The starting design was an antibody Fv set against the strands and loops of OR494, a synthetic protein.

Target: MEMDIRFRGDDLEALLKAAIEMIKQALKFGATITLSLDGNDLEIRITGVPEQVRKELAKEAERLAKEFGITVTRTIRGSWSLEHHHHHH

Starting design: VH: EVQLVESGGGLVQPGGSLRLSCAASEFTISKRQMSWVRQAPGKGLEWVSVIKLLSITRYADSVKGRFTISRDNSKNTLYLQMNSLRAEDTGVYYCARYYNVYIDYWGQGTLVTVSS VL: DIQMTQSPSSLSASVGDRVTITCQASQDIQKILNWYQQKPGKAPKLLIFDATSLHTGVPSRFSASGSGTDFTFTISSLQPEDIATYYCHQNFDYLQTFGQGTRLEIK

In silico complex, binder last:
Amino acid sequence: MEMDIRFRGDDLEALLKAAIEMIKQALKFGATITLSLDGNDLEIRITGVPEQVRKELAKEAERLAKEFGITVTRTIRGSWSLEHHHHHH
Amino acid sequence: EVQLVESGGGLVQPGGSLRLSCAASEFTISKRQMSWVRQAPGKGLEWVSVIKLLSITRYADSVKGRFTISRDNSKNTLYLQMNSLRAEDTGVYYCARYYNVYIDYWGQGTLVTVSS
Amino acid sequence: DIQMTQSPSSLSASVGDRVTITCQASQDIQKILNWYQQKPGKAPKLLIFDATSLHTGVPSRFSASGSGTDFTFTISSLQPEDIATYYCHQNFDYLQTFGQGTRLEIK
Repeated sequence: MEMDIRFRGDDLEALLKAAIEMIKQALKFGATITLSLDGNDLEIRITGVPEQVRKELAKEAERLAKEFGITVTRTIRGSWSLEHHHHHH
Repeated sequence: EVQLVESGGGLVQPGGSLRLSCAASEFTISKRQMSWVRQAPGKGLEWVSVIKLLSITRYADSVKGRFTISRDNSKNTLYLQMNSLRAEDTGVYYCARYYNVYIDYWGQGTLVTVSS
Repeated sequence: DIQMTQSPSSLSASVGDRVTITCQASQDIQKILNWYQQKPGKAPKLLIFDATSLHTGVPSRFSASGSGTDFTFTISSLQPEDIATYYCHQNFDYLQTFGQGTRLEIK
């Protein structure tokens, strides 16, 4: 199971600080993490965590976005259904 | 106060070229996302191009390969180089500044007319 | 590309009327939807960002709601100065799009 968190903003330092805090939280749960930066978009792909942990990480991402004055979006992808092949990043 | 002043519009024949400029004041253009948004006469708004942090650029399919967005940080100025112009490129071109994911300030626009 | 379907395309209403404009996105864009006002002969200006948040200085008669694919913009009591065209705007993906616009006129 995986989720993508995208932080978007005008301040690179704010994006990186938010990402560091997300990484710290995700690693507490033994997650695998991939980062990419595309201009104003910092994407964090998190895998290897159950649904309840994903919900908590989503709440943390929203809190961090508010704290640092940036925007957050999320995508959750799974392999539990036939519709899995329709969700792709 | 934030100001965006577009210039360089005019009348051009199909297949021609123009370079639009947008002079920015009261902020550093290299620290913000900037776009060009156009509006054909009597029509709606159409996003054309964005330049993001680290000079990452994106283009609408309708202009990709023909238009180039850029900026000169020493002049605090945004540019749109428009090549191979077509009649459907006619419109008012706005310079736009972002905050995060929304446009918080628009310039007054400059008119581009592509006509024989 | 994410398509934005805005309706109605034009609307006539009287001063004091409640006006409602909708946008529908072709896919889930969460709350990454903004509303702009363009008065005749002028540049657009921001009214609402992140689907529901009023920009500084925007009168409280303006409001908006929605998330996902269905978004609504409302003027609670139409004023003469609200004559404009209104646009929704998504910036969820790399390619940004605007709705077709709603031209609002006073009867």

Numbering runs sequentially along each chain. The heavy-chain loops covered the target's Asp10, Gly69 and the turn from Asp38 to Asp41, while the light-chain loops lay across its strands at Arg6, Arg8, Thr73 and Arg74. All structures and binding effects here were computed, and none was tested experimentally. Each design was compared with the template, the best design up to that point.

## Light-chain Y94F

Tyr94, in CDR-L3, had no steady contact with the target. Y94F was predicted to weaken affinity, and the template stayed. The model found no reliable pose. The contacts don't explain why, though a polar tip may suit this spot near the target's Asp38.

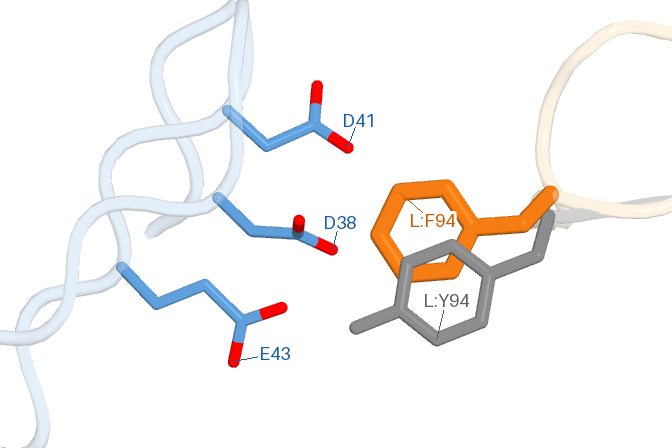
Light-chain Y94F overlaid on the earlier pose near target Asp38, Asp41 and Glu43, with the old side chain gray, the new one orange and the target blue. Each close-up shows one of several predicted models, with close polar atoms joined by dashes; the discussion ignores those that don't recur across predictions.

## Heavy-chain V101T

Val101, in CDR-H3, rested against the target's Arg8 and Thr71. With V101T, predicted association was strongly favored, and this became the template. Thr101 kept the Thr71 contact, light-chain Gln30 and Phe92 settled against the target's Arg74, and heavy-chain Lys52 lost its salt bridge to target Asp41. Threonine has valine's shape with a hydroxyl, which probably suited this polar surface.

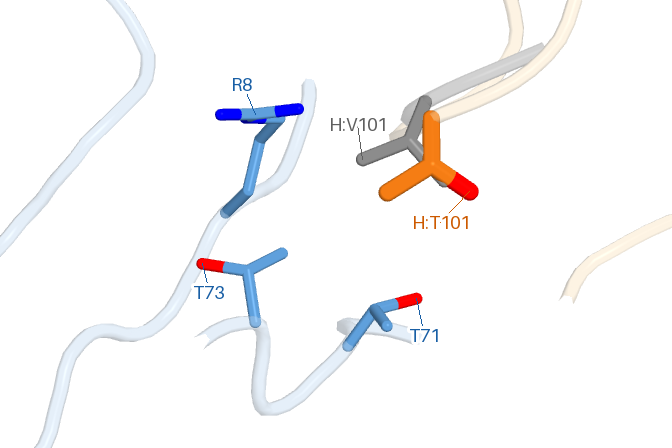
Heavy-chain V101T with target Arg8, Thr71 and Thr73.

## Light-chain N91D

Asn91 hydrogen-bonded through its backbone to the target's Arg8. The N91D variant was predicted to bind far worse and was dropped. No dependable pose emerged. An acid beside arginine looks attractive, but burying its charge may have cost more than pairing could repay.

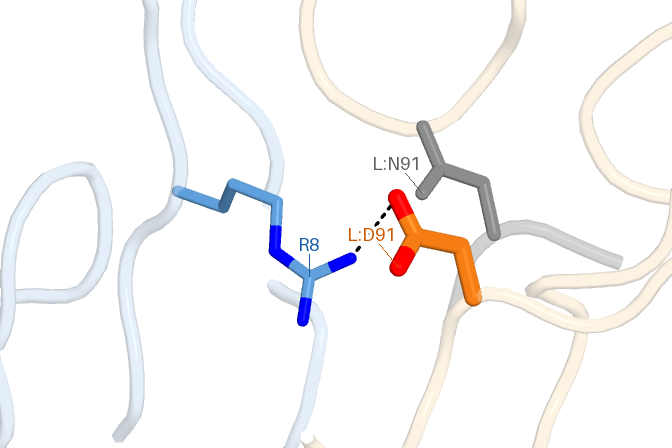
Light-chain N91D with target Arg8.

## Heavy-chain L53F + N100V

Leu53, in CDR-H2, lay against the target's Asp10, Gly39 and Asn40. Asn100 hydrogen-bonded to target Asp10, Gly69 and Thr71. The pair sharply weakened predicted affinity and was discarded. The pose became uncertain. Phenylalanine may have crowded the turn, and valine has no side-chain hydrogen bonds to offer; either could be responsible.

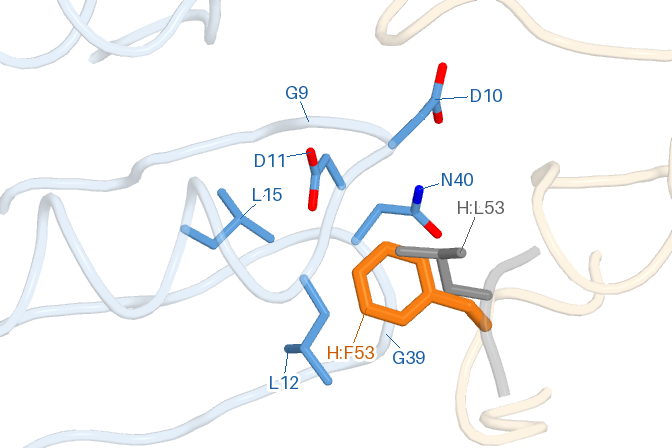
Heavy-chain L53F with target residues including Asp10, Leu12, Gly39 and Asn40.

## Heavy-chain L53S + R58Y

These swaps replaced that same leucine and Arg58, which formed a salt bridge with the target's Asp38. Modelled association was heavily disfavored, so the template held. No convincing pose was found. Losing leucine's bulk, the charge pair or both could account for it.

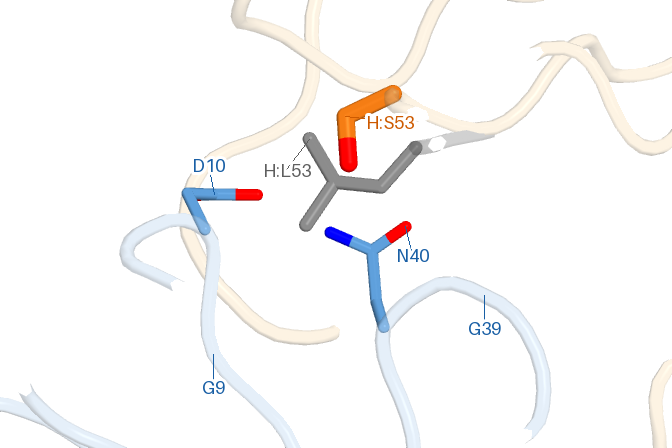
Heavy-chain L53S overlaid on the earlier pose beside target Gly9, Asp10, Gly39 and Asn40.

## Heavy-chain R32G

Arg32, in CDR-H1, only grazed the target's Asp10. The R32G variant was expected to bind much worse and was set aside. Gly32 made no steady contact, although heavy-chain Lys52 gained bonds to target Asp38. The contacts hardly explain so large a drop; arginine may have offered longer-range attraction, or glycine may have loosened the loop.

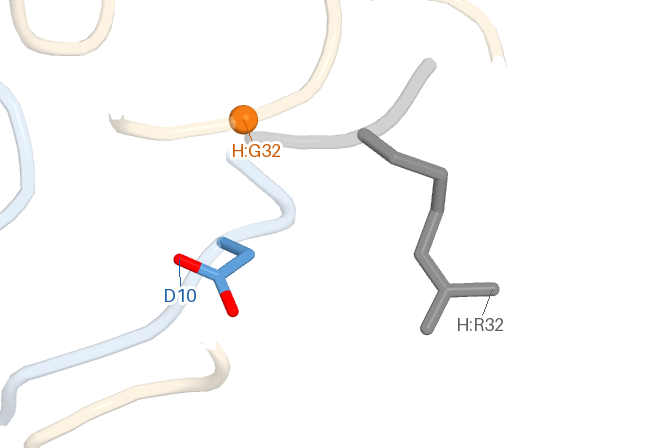
Heavy-chain R32G with target Asp10.

## Light-chain I32V + N91S

Ile32, in CDR-L1, leaned on the target's Thr73, and Asn91 had its backbone bond to target Arg8. Together the swaps improved predicted affinity, and both entered the template. The smaller residues kept those contacts. Heavy-chain Lys52 gained salt bridges to target Asp38 and Asp41, while heavy-chain Gln33 left target Asn40. Trimming may have let the Fv seat more comfortably, though neither swap was tested alone.

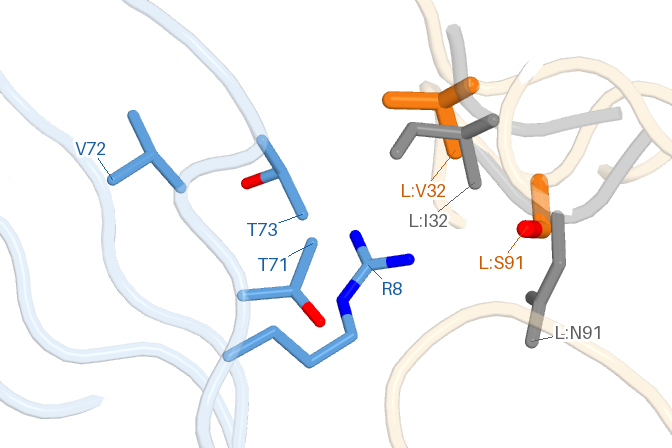
Light-chain I32V + N91S with target Arg8, Thr71, Val72 and Thr73.

## Light-chain D28N + F92S

Asp28 brushed His88 in the target's histidine tail. Phe92 packed against target Arg74 and bonded through its backbone to Arg6. Predicted association fell far behind the template's, and neither swap was kept. Asn28 had no steady partner. Ser92 made backbone bonds to target Arg6 and Arg8 but no longer covered Arg74, suggesting that those bonds could not replace an aromatic face.

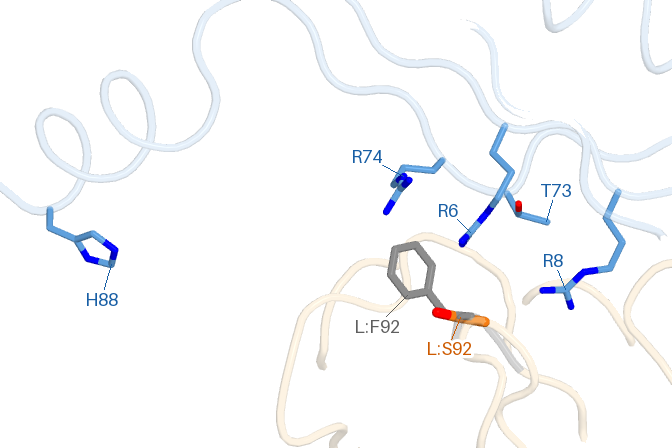
Light-chain F92S with target Arg6, Arg8, Thr73, Arg74 and His88.

## Heavy-chain Y99L + light-chain D50G

Tyr99 hydrogen-bonded to the backbone of the target's Gly69, and Asp50 just reached target Thr71. This variant was computed to bind far worse and went no further. Leu99 merely skimmed target Asp10, and Gly50 had no lasting contact. Leucine cannot supply the bond to Gly69, a plausible cause, though the glycine may have contributed.

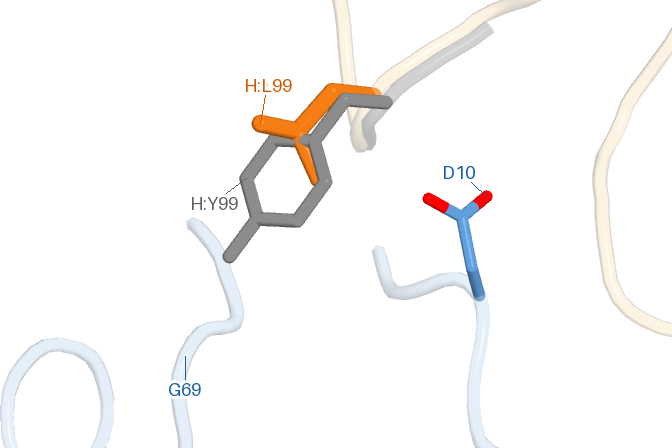
Heavy-chain Y99L with target Asp10 and Gly69.

## Heavy-chain R32G + N100I

In this template, Arg32 formed a salt bridge with the target's Asp10, while Asn100 bonded to target Gly69 and Thr71 and touched Ile70. The swaps greatly weakened predicted affinity, leaving the template unchanged. The model could not settle on a pose. R32G had already been costly alone, so isoleucine's share was unclear.

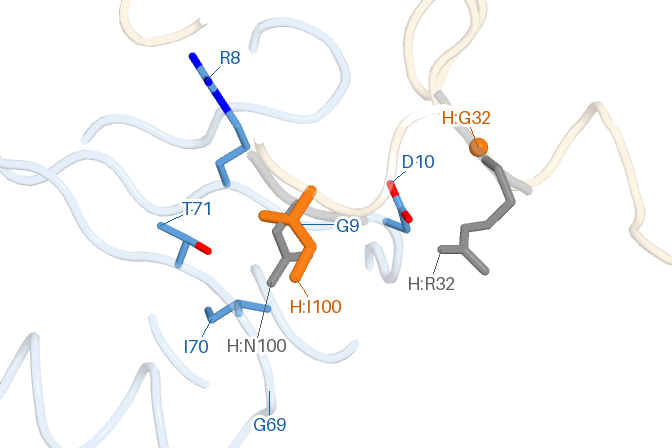
Heavy-chain R32G + N100I with target residues including Asp10, Gly69, Ile70 and Thr71.

## Heavy-chain K52S + R58N

Both old residues formed salt bridges with the target's Asp38, and Lys52 also paired with Asp41. Computed association was strongly disfavored, and the pair was dropped. No trustworthy pose remained. Removing both positive charges probably left this acidic turn without a complementary partner.

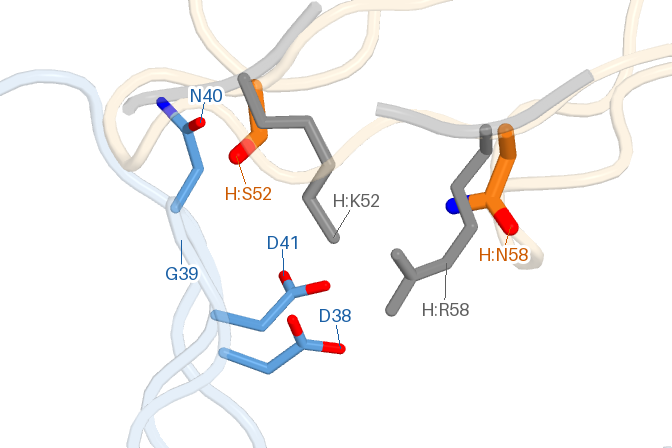
Heavy-chain K52S + R58N overlaid on the earlier pose beside target Asp38, Gly39, Asn40 and Asp41.

## Heavy-chain R32K + R58K + T101G + light-chain D28G

Arg32 and Arg58 paired with the target's Asp10 and Asp38, respectively. Thr101 sat on target Thr71, and Asp28 grazed His88. The variant was predicted to bind much worse and was not kept. Both lysines preserved the salt bridges, but Gly101 only brushed target Arg8, and Gly28 lost touch. Heavy-chain Tyr99 and Asn100 also lost their bonds to target Gly69, and Asn100 its bond to Thr71. A slackened CDR-H3 was a likely, though unisolated, cause.

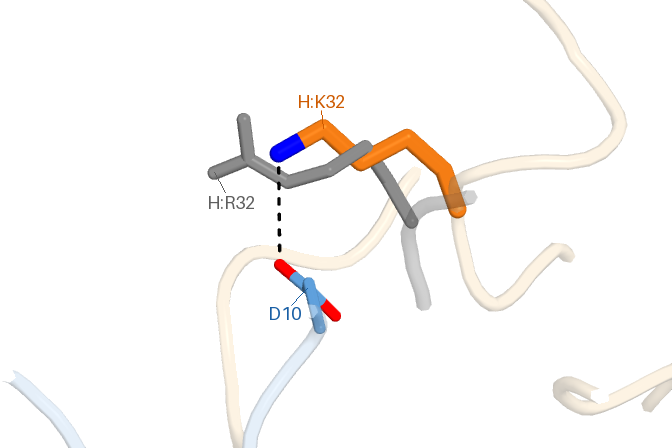
Heavy-chain R32K with target Asp10.

## Heavy-chain I56P

Ile56, in CDR-H2, packed against the target's Asp38. I56P steeply lowered predicted affinity, so isoleucine stayed. Proline hardly reached Asp38, and heavy-chain Leu53 slipped off target Gly39. Proline's constrained backbone may have bent the loop away from the turn.

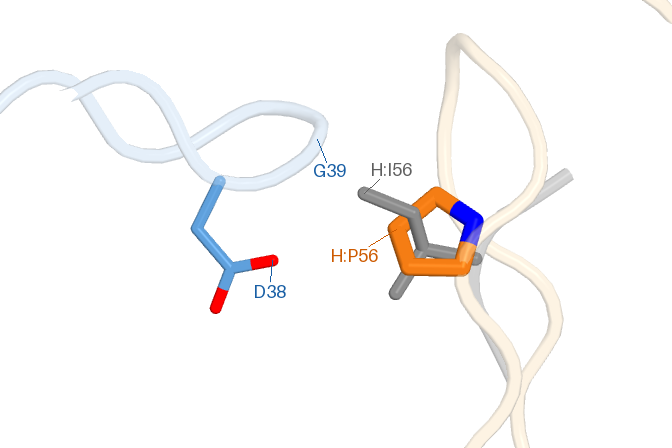
Heavy-chain I56P with target Asp38 and Gly39.

## Light-chain F92Y + Y94R

Phe92 contacted the target's Arg6 and Arg74, while Tyr94 still had no steady partner. Predicted association was favored over the template, and both swaps were carried forward. Tyr92 packed against both arginines, hydrogen-bonded to Arg74 and added a backbone bond to target Arg8. Arg94 formed a salt bridge with target Asp38 as heavy-chain Lys52 lost its bridges. Light-chain Ser91 and heavy-chain Gln33 also gained bonds, to target Arg8 and Asp10 respectively. Either the added hydroxyl or the new charge could have helped.

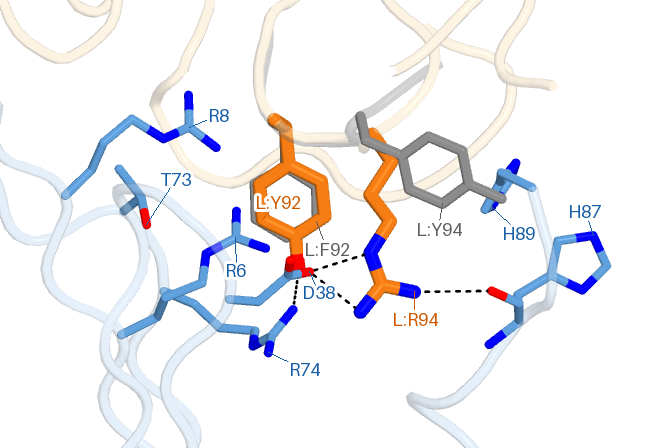
Light-chain F92Y + Y94R with target residues including Arg6, Arg8, Asp38 and Arg74.

## Heavy-chain M34V + S55G + R58D + Y99R

Met34 and Ser55 had no steady target contacts. Arg58 paired with the target's Asp38, and Tyr99 bonded to the backbone of target Gly69. This variant was predicted to bind better and became the template. Arg99 kept the Gly69 bond and added a salt bridge to target Asp10, whose backbone gained a bond from heavy-chain Asn100. Val34, Gly55 and Asp58 had no steady contacts, and light-chain Tyr92 lost its hydrogen bond to target Arg74. Arg99 was the most visible candidate for the gain, and Arg58's salt bridge proved dispensable in this setting.

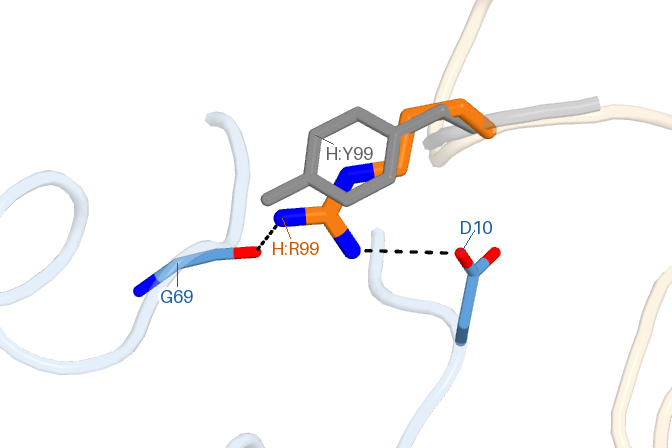
Heavy-chain Y99R with target Asp10 and Gly69.

## What the predictions favored

The best design carried heavy-chain M34V + S55G + R58D + Y99R + V101T and light-chain I32V + N91S + F92Y + Y94R. It was predicted to bind far better than the start, with a confidently modelled interface.

Final design: VH: EVQLVESGGGLVQPGGSLRLSCAASEFTISKRQVSWVRQAPGKGLEWVSVIKLLGITDYADSVKGRFTISRDNSKNTLYLQMNSLRAEDTGVYYCARYRNTYIDYWGQGTLVTVSS VL: DIQMTQSPSSLSASVGDRVTITCQASQDIQKVLNWYQQKPGKAPKLLIFDATSLHTGVPSRFSASGSGTDFTFTISSLQPEDIATYYCHQSYDRLQTFGQGTRLEIK

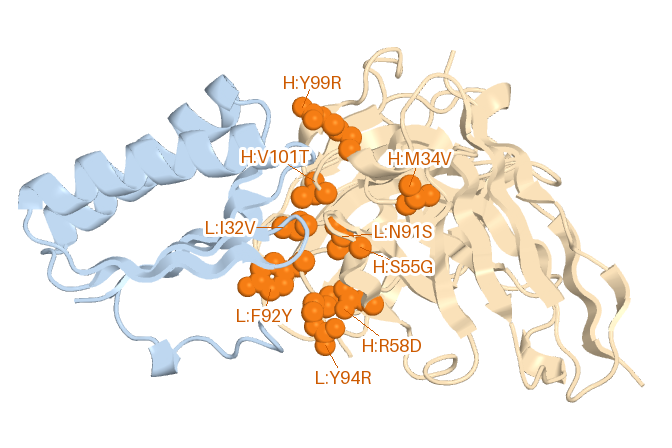
The final complex, with the target pale blue, the binder pale orange and side chains changed from the start as orange spheres.

On the heavy chain, the predictions favored arginines at 32 and 99 around the target's Asp10, hydrogen-bond donors at 99 and 100 for its Gly69 backbone, and threonine at 101 against its Thr71. Aliphatic Leu53 and Ile56 covered the target's Gly39 turn. Positive charge near target Asp38 seemed useful, though no particular salt bridge there persisted.

On the light chain, they favored compact Val32 on target Thr73, small neutral Ser91 at Arg8, and an aromatic residue at 92 against Arg74, alongside Gln30. Many of these preferences came from combined swaps and remain tentative. The clearest things to avoid were aspartate at light-chain 91, phenylalanine at light-chain 94, glycine at heavy-chain 32 and proline at heavy-chain 56.